Antibody side chains against a 4Fe-4S dicluster protein

The target is a 4Fe-4S dicluster domain-containing protein from the Terrabacteria group, and the sequence used may be one domain of it.

Target sequence: MYYVTVDIDLCEACGDCVATCPNDAFVMSETDGKEHAEFVGDDDCIGCESCVAVCPTGALTLVEM

The binder is an antibody Fv with this starting sequence: VH: QVQLVQSGAEVKKPGSSVKVSCKASGGTSRVLGISWVRQAPGQGLEWMGWIIPFFGATNYAQKFQGRVIITADESSNTAYMELNSLKSEDTAVYYCAKIKVALFFGGVPNPRGRFEIWGQGTMVTVSS VL: DIVLTQTPLSLPVSLGDQASISCRSSQSLLNEYFGNNLHWYLQKPGQSPKLLIYKASKRFSGVPDRFSGSGSGTDFTLKISRVEAEDLGVYFCSQDNDDGSGTFGAGTKLELK

Structure prediction before any mutation:
Amino acid sequence: MYYVTVDIDLCEACGDCVATCPNDAFVMSETDGKEHAEFVGDDDCIGCESCVAVCPTGALTLVEM
Amino acid sequence: QVQLVQSGAEVKKPGSSVKVSCKASGGTSRVLGISWVRQAPGQGLEWMGWIIPFFGATNYAQKFQGRVIITADESSNTAYMELNSLKSEDTAVYYCAKIKVALFFGGVPNPRGRFEIWGQGTMVTVSS
Amino acid sequence: DIVLTQTPLSLPVSLGDQASISCRSSQSLLNEYFGNNLHWYLQKPGQSPKLLIYKASKRFSGVPDRFSGSGSGTDFTLKISRVEAEDLGVYFCSQDNDDGSGTFGAGTKLELK
């Protein structure tokens, strides 16, 4: 079981993690007027690390449960 | 959200070549994959090939090997499909489509045959 | 090479009908990482195709919940619970290869009686 944390302060809202995730585990969201990626993968994440690899700022961290 | 805008319709003679452009806009993805799919009048869809510009990687359907060249200009977010030695049976609408590209362990690209966003199509008519 | 067979090729309906379209694959499309590598597209008259259902059962963004997909391995079904005028067009199933290529079924034309 995997999930991904998003550091909203580091996220540049580039959308690359949304574009690359083969299981569609991310959407773009907004918090306090700031656009950012949001993990919505629940049970769909396979732990492939595509999102971590593509993120330019290192805002994403894969966590195994 | 990505939009794909293609170049305009073309009329060509047999034996000539056509080069169709596909400009991506509205997307910020560094891992853009563009696939080309054609549809002859009244017919189904036929995959031709893809390009992942960031990795300089291409793949072509066996049927089109040697006749199709897919390229890209990253600075303009534009992909191109060139089809050579045109025949009347190449008359079709040519679509570009954005594909999903996963990056497996260590950043290895794994493109998916899932055509998420399509361009408007470019009619290419090959006639004498 | 994988062959996708769609049935029926033409499906006349009245608005409000339930519609069901079949796609059969010559080989299993179940993948260890991605699940079922089968997608559905709708091409409305005069338009480019649009992704409708991916991985056999997942609705793409903006797709109404009257569309549902089911099946696994070799046999797949697309259902429309109540056909609207905007649903008319040609439905294609497509197999998703590991190398980024795709194979398309011949299409099913959903049209008014």
């Amino acid at each position: 079981m995997y999930y991904v944390t998003v550091d909203i302060d580091l996220c540049e809202a580039c959308g690359d993690c949304v574009a690359t995730c083969p299981n569609d585990a991310f959407v773009m969201s907004e918090t306090d007027g700031k656009e950012h990626a949001e993990f919505v993968g629940d049970d769909d994440c396979i732990g492939c690390e595509s999102c971590v690899a593509v993120c330019p700022t290192g805002a994403l961290t894969l966590v195994e449960m | 959200q990505v939009q794909l805008v293609q170049s305009g319709a073309e009329v060509k003679k047999p034996g000539s070549s056509v080069k169709v452009s596909c400009k991506a806009s509205g997307g910020t993805s560094r891992v853009l994959g563009i696939s080309w799919v054609r549809q002859a009048p009244g017919q189904g869809l036929e995959w031709m090939g893809w390009i992942i510009p960031f990795f300089g990687a291409t793949n072509y359907a066996q049927k089109f090997q040697g006749r199709v060249i897919i390229t890209a200009d990253e600075s303009s977010n534009t992909a191109y499909m060139e089809l050579n030695s045109l025949k009347s049976e190449d008359t079709a609408v040519y679509y570009c489509a954005k594909i999903k590209v996963a990056l497996f362990f260590g950043g290895v690209p794994n493109p998916r045959g899932r055509f998420e966003i399509w361009g408007q199509g470019t009619m290419v008519t090959v006639s004498s | 090479d994988i062959v996708l067979t769609q049935t029926p090729l033409s499906l006349p309906v009245s608005l409000g009908d339930q519609a069901s379209i079949s796609c059969r694959s010559s080989q299993s499309l179940l993948n260890e990482y991605f699940g079922n590598n089968l997608h559905w597209y709708l091409q409305k008259p005069g338009q480019s195709p649009k992704l409708l259902i991916y991985k056999a059962s997942k609705r793409f963004s903006g797709v109404p919940d009257r569309f549902s997909g089911s099946g696994s391995g070799t046999d797949f079904t697309l259902k429309i619970s109540r056909v609207e005028a905007e649903d008319l067009g040609v439905y294609f199933c497509s197999q998703d290869n590991d190398d980024g290529s795709g194979t398309f079924g011949a299409g099913t034309k959903l049209e008014l009686k």

The site includes the target stretch C14 to D24 and a second stretch from I46 to P56, each part helix and part loop. Binder residues are marked HC for heavy chain or LC for light chain, and unmarked residues belong to the target. Numbering is sequential along each chain and follows no antibody scheme.

All structures and outcomes here come from computational prediction, and none is measured. Each design is compared with the parent, meaning the best design so far.

1. HC T28, in CDR-H1, has no steady contact with the target. How would you rate HC T28S as a change to predicted binding? Beneficial, most likely. The serine makes no steady contact either. Elsewhere, HC V31 comes to rest against T20, while HC K100 stops packing against P22. These shifts do not clearly explain the gain. This design becomes the parent.

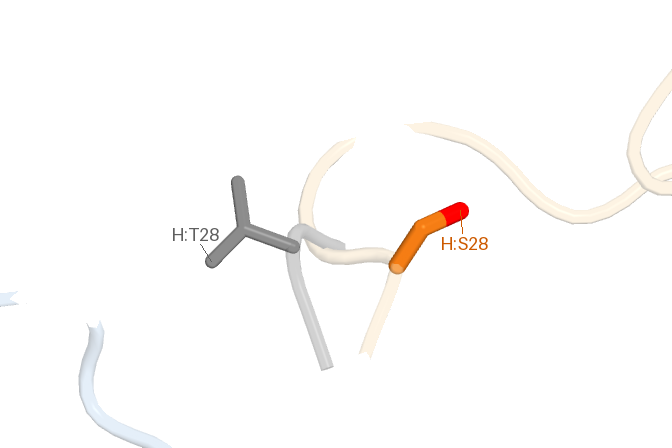
HC T28S is shown with the old binder laid onto the new pose, the old side chain gray and the new one orange, with no target residue (otherwise blue) close enough to draw. Only one of the repeated predictions is pictured each time, with dashes for its possible hydrogen bonds; the discussion ignores those that don't recur across predictions.

2. HC R112, in CDR-H3, grazes P22, and LC F34, in CDR-L1, packs against it. What do HC R112V and LC F34H together do to affinity? They are predicted to lower it. The valine has no steady contact, and the histidine only brushes P22 and N23. HC K100 loses its hydrogen bond to A19, and both it and HC V31 lose their packing against T20. A polar histidine may cover proline less well than phenylalanine does, but either swap could be responsible. The parent stays.

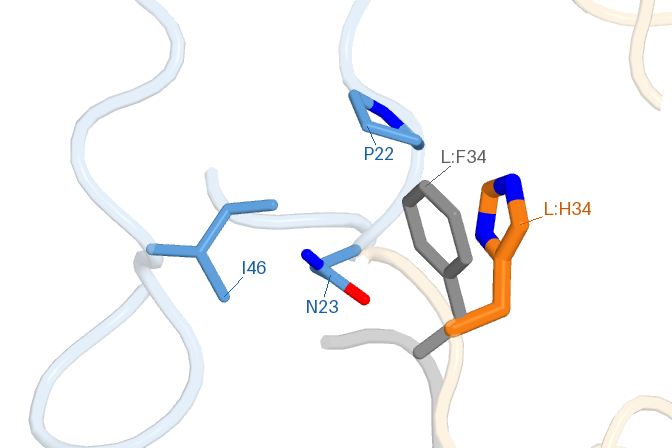
LC F34H is shown with target residues P22, N23 and I46.

3. In CDR-H3, HC V101 hydrogen-bonds through its backbone to T20, and HC G113 has no steady contact. LC Y33, in CDR-L1, lies against I46 and bonds through its backbone to N23. Where does a design with HC V101F, HC G113N and LC Y33R stand relative to the parent? Far ahead in predicted binding. HC F101 packs against T20, S50 and V54, and its backbone bonds to T20 and S50. HC N113 makes no steady contact, and LC R33 keeps the tyrosine's contacts. CDR-H1 also engages D16, through a hydrogen bond from HC S28, a salt bridge from HC R30 and packing by HC L32, although HC V31, HC A102 and HC L103 give up some contact. An aromatic ring bridging both stretches of the site is a plausible cause, but this design cannot separate the swaps. All three are carried forward.

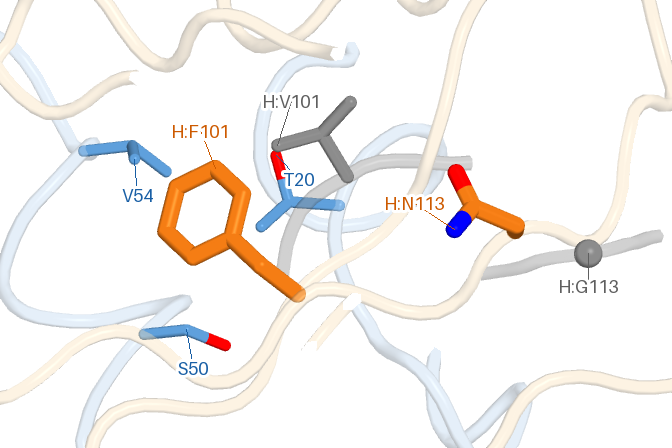
HC V101F and HC G113N are shown with target residues T20, S50 and V54.

4. HC F54, in CDR-H2, rests on A53, while HC F105, in CDR-H3, has no steady contact in the parent. Would you estimate that HC F54L with HC F105K improves, impairs or maintains binding? The prediction is that it improves. The leucine reaches both A53 and V54, the lysine makes no steady contact, and HC R112 settles against P22. Leucine may fit this small nonpolar patch better, and lysine may suit an exposed position near an acidic target, but their shares are unknown. Both swaps join the parent.

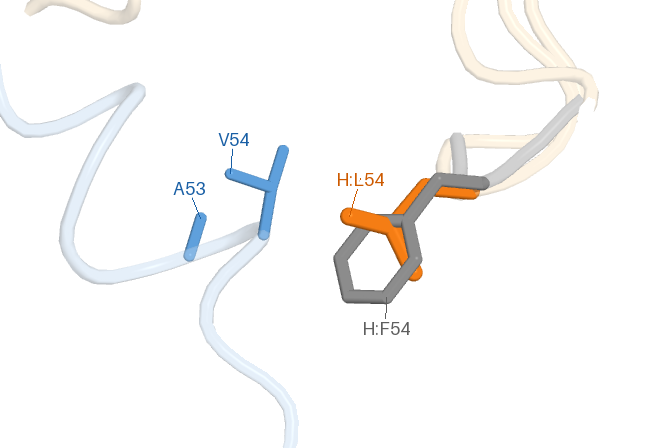
HC F54L is shown with target residues A53 and V54.

5. In CDR-H3, HC K100 hydrogen-bonds to the backbone of V18, A19 and C21 and lies along T20, C21 and P22. HC F104 covers I46 and C48, and HC R112 touches P22. True or false: HC K100W, HC F104Y and HC R112F together would cost some binding? True, and the predicted loss is large. The binder cannot be placed reliably, so there are no new contacts to interpret. Tryptophan cannot reproduce lysine's set of hydrogen bonds, which makes that swap a suspect without clearing the others. None is kept.

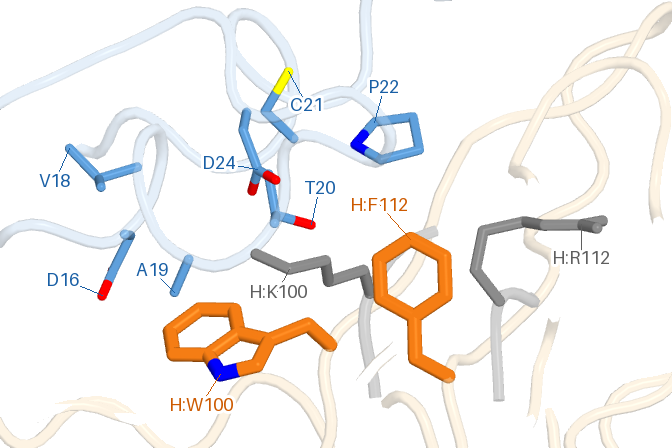
HC K100W and HC R112F are shown with target residues D16, V18 to P22, and D24.

6. HC L54 touches A53 and V54, HC F101 spans T20, S50 and V54, and LC R33 contacts N23 and I46. Should you expect the reversions HC L54F, HC F101V and LC R33Y to leave binding intact or change it? Expect a large change for the worse. HC F54 has no steady contact, HC V101 keeps only a backbone hydrogen bond to T20, and LC Y33 keeps only I46. HC L32 leaves D16 and HC L103 loses its backbone bond to E49. New packing by HC V31 and a shift of HC A102 from C48 to P22 apparently do not compensate. Lost packing at HC positions 54 and 101 is a likely reason, and the parent stays.

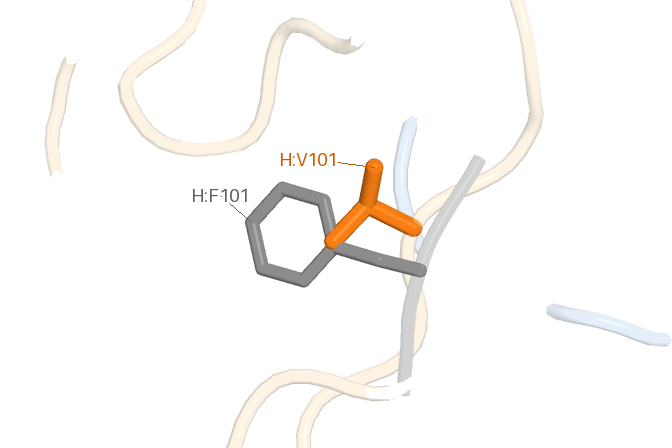
HC F101V is shown with the old binder laid onto the new pose and no target residue close enough to draw.

7. The ring of HC F101 sits against T20, S50 and V54. How would you rate HC F101L alone? Most likely very harmful to predicted binding. No dependable pose emerges. Since leucine is also nonpolar, this single swap suggests that hydrophobicity is not enough and that the ring's size or flat shape matters. The phenylalanine stays.

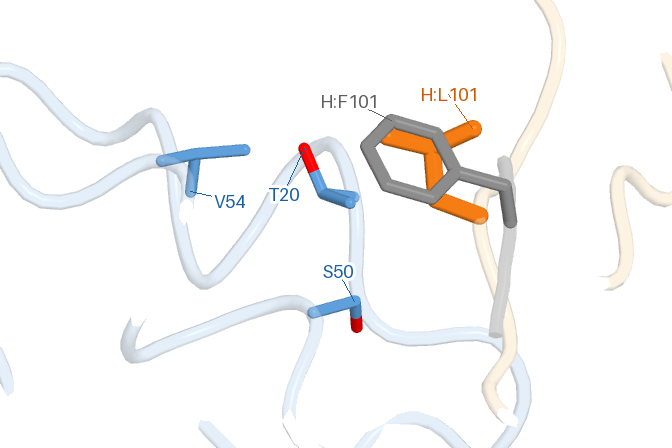
HC F101L is shown with the variant laid onto the earlier design's pose, beside target residues T20, S50 and V54.

8. HC L103, in CDR-H3, packs against E49 and S50 and shares a backbone-to-backbone hydrogen bond with E49. What does HC L103T do to affinity? It lowers predicted affinity sharply. Threonine keeps the backbone bond and the S50 contact but no longer packs against E49. The shorter, more polar side chain probably cannot cover the surface that leucine does. The swap is dropped.

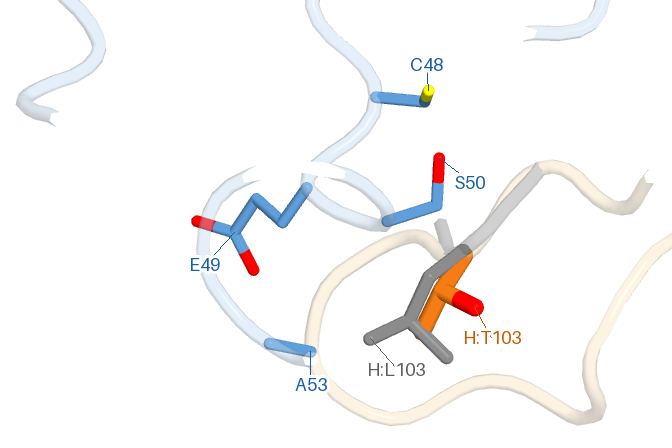
HC L103T is shown with target residues C48, E49, S50 and A53.

9. Neither HC V31, in CDR-H1, nor LC N37, in CDR-L1, has a steady target contact in the parent. Where does a design with HC V31I and LC N37L stand? About level with the parent in predicted binding. Neither new side chain engages the target, which probably explains why the added nonpolar surface brings nothing. The parent is unchanged.

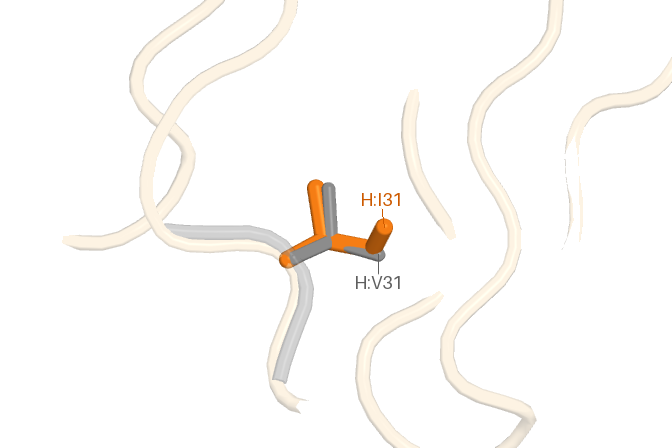
HC V31I is shown with no target residue close enough to draw.

10. HC S28 hydrogen-bonds to D16, HC F104 covers I46 and C48, and HC R112 rests on P22. Would you estimate that HC S28L, HC F104W and HC R112K together improve, impair or maintain binding? They are predicted roughly to maintain it. Tryptophan and lysine keep their predecessors' contacts. The leucine only skims C14, D16 and A19, but HC S29 now bonds to D16. Two conservative swaps and a replacement hydrogen bond may account for the tie, though opposing effects could also cancel. The parent stays.

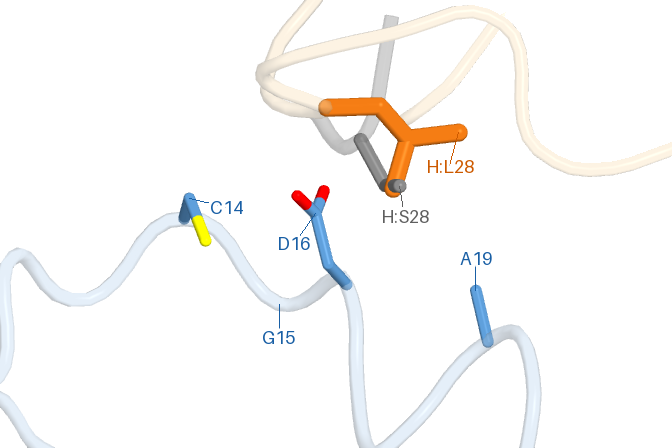
HC S28L is shown with target residues C14, G15, D16 and A19.

11. HC K100 bonds to the backbone of V18, A19 and C21 while lying along T20, C21 and P22. True or false: HC K100T would cost some binding? True, with a large predicted loss. Threonine keeps the packing but makes none of those hydrogen bonds. HC F101 also loses its packing against T20 and LC K55 its bond to P22, while CDR-H1 gains packing at G15 and D16. Lysine's long reach and positive tip probably suit the backbone carbonyls at the end of this helix, which threonine is too short to serve. The lysine stays.

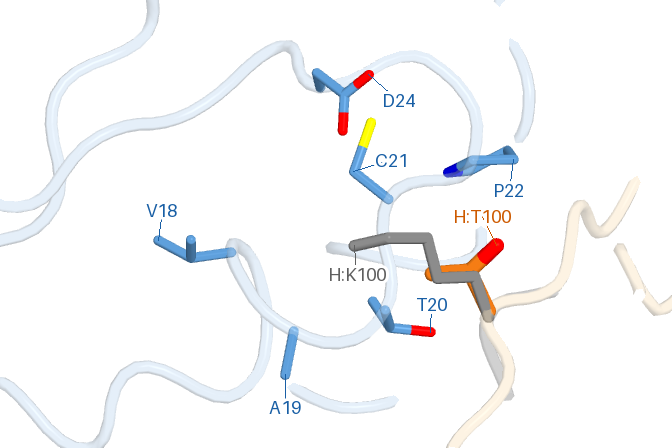
HC K100T is shown with target residues V18 to P22 and D24.

12. HC G27, in CDR-H1, grazes C14, HC K100 bonds to the backbone of V18, A19 and C21, and LC F34 covers P22 and I46. Should you expect HC G27R, HC K100L and LC F34W to leave binding intact or change it? Expect it to become much worse. The arginine packs against C14 and forms a salt bridge with E35, and the tryptophan adds N23. HC S28 and LC Y54 gain contacts too, although LC R33 loses its hold on N23 and I46. Leucine, like threonine, keeps the lysine's packing without its hydrogen bonds. That shared loss is the likeliest cause, and the added contacts evidently do not offset the damage. None of the swaps is kept.

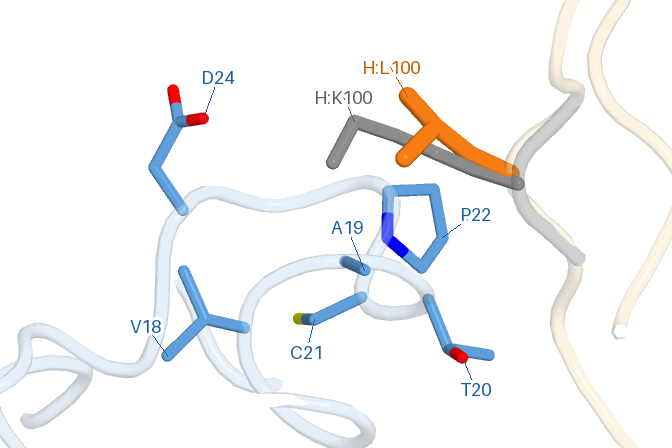
HC K100L is shown with target residues V18 to P22 and D24.

13. LC Y54, a framework residue, only brushes D24 in the parent. How would you rate LC Y54F? Most likely neutral for predicted binding. Phenylalanine makes the same glancing contact, which suggests that the hydroxyl contributes little in this pose. The parent keeps its tyrosine.

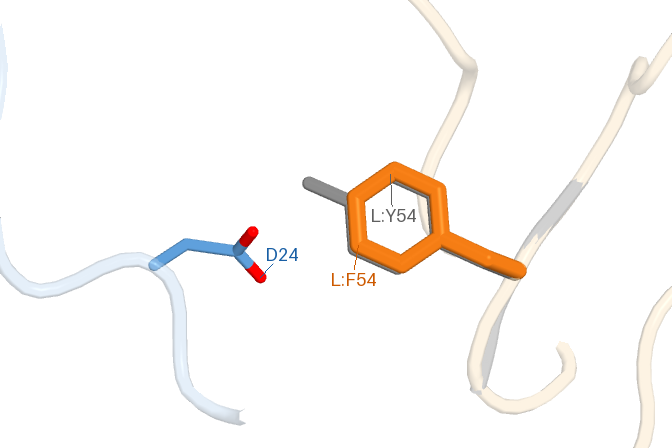
LC Y54F is shown with target residue D24.

14. HC L32, in CDR-H1, lies against D16 and V54, and HC L103 against E49 and S50. What do HC L32F and HC L103N together do to affinity? They are predicted to lower it greatly. The complex has no trustworthy pose, so contacts cannot explain the result. A short polar residue at HC position 103 echoes design 8, but the bulkier HC F32 could also crowd the interface. Both swaps are dropped.

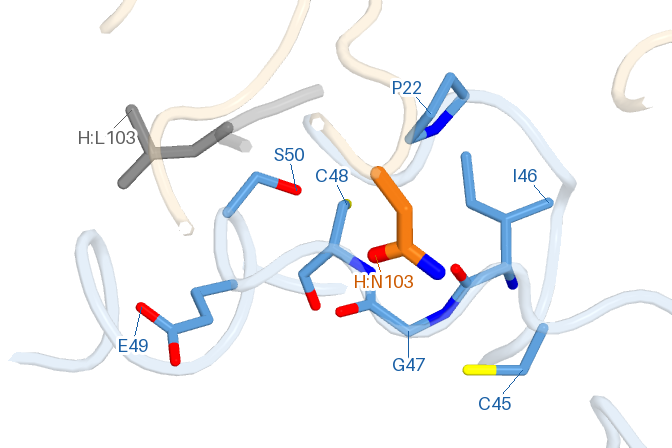
HC L103N is shown with the variant laid onto the earlier design's pose, beside target residues P22 and C45 to S50.

15. HC S28 bonds to D16, HC F101 spans T20, S50 and V54, and HC L103 contacts E49 and S50. Where does a design with HC S28K, HC F101Q and HC L103D stand? Far behind the parent in predicted binding. The lysine reaches C14 and the backbone of E12, while HC S29 takes up D16. The glutamine keeps the backbone bonds but packs only against T20. The aspartate has just a backbone bond to S50, and its charge may be unwelcome near E49. Lost packing at HC positions 101 and 103 would fit the earlier single swaps, although the effects are not separated here. The parent stays.

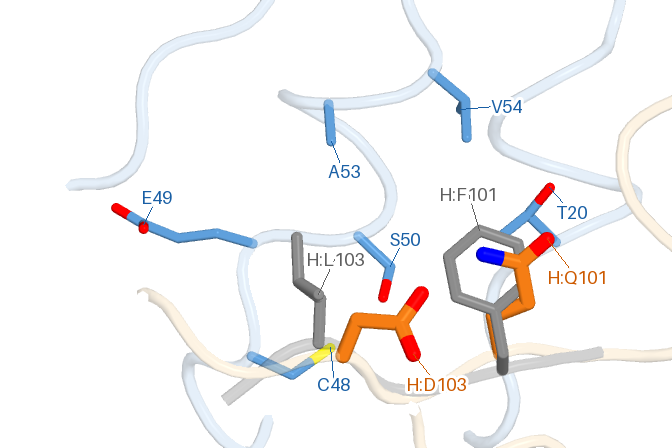
HC F101Q and HC L103D are shown with target residues T20, C48, E49, S50, A53 and V54.

The best overall is design 4, which is predicted to bind far better than the start. It carries HC T28S, HC F54L, HC V101F, HC F105K, HC G113N and LC Y33R.

Final sequence: VH: QVQLVQSGAEVKKPGSSVKVSCKASGGSSRVLGISWVRQAPGQGLEWMGWIIPLFGATNYAQKFQGRVIITADESSNTAYMELNSLKSEDTAVYYCAKIKFALFKGGVPNPRNRFEIWGQGTMVTVSS VL: DIVLTQTPLSLPVSLGDQASISCRSSQSLLNERFGNNLHWYLQKPGQSPKLLIYKASKRFSGVPDRFSGSGSGTDFTLKISRVEAEDLGVYFCSQDNDDGSGTFGAGTKLELK

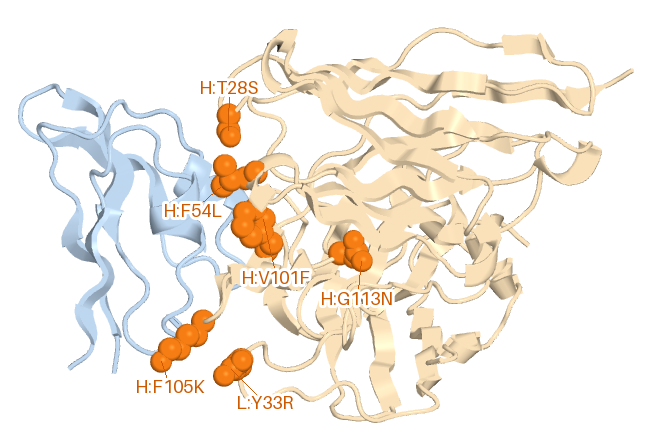
The whole final complex is shown with the target pale blue, the binder pale orange and the side chains that differ from the start as orange spheres.

The predictions favor an interface built on three CDR-H3 side chains, each supported by a single swap. They favor lysine at HC position 100 to hydrogen-bond to the backbone of V18, A19 and C21, phenylalanine at HC position 101 to bridge T20, S50 and V54, and leucine at HC position 103 to cover E49 and S50.

Around this core, the evidence comes from combined swaps and modelled contacts and is less certain. The favored arrangement has HC L54 on A53 and V54, an aromatic ring at HC position 104 over I46 and C48, LC F34 on P22 and I46, and hydrogen-bonding or positive CDR-H1 residues facing D16. HC position 31 and LC positions 37 and 54 appear tolerant of the swaps tried.

The predictions argue against giving up the amine of HC K100, replacing the ring of HC F101 with an aliphatic or polar side chain, or putting a short polar or acidic residue in place of HC L103, even when the same design gains contacts at the edge of the site.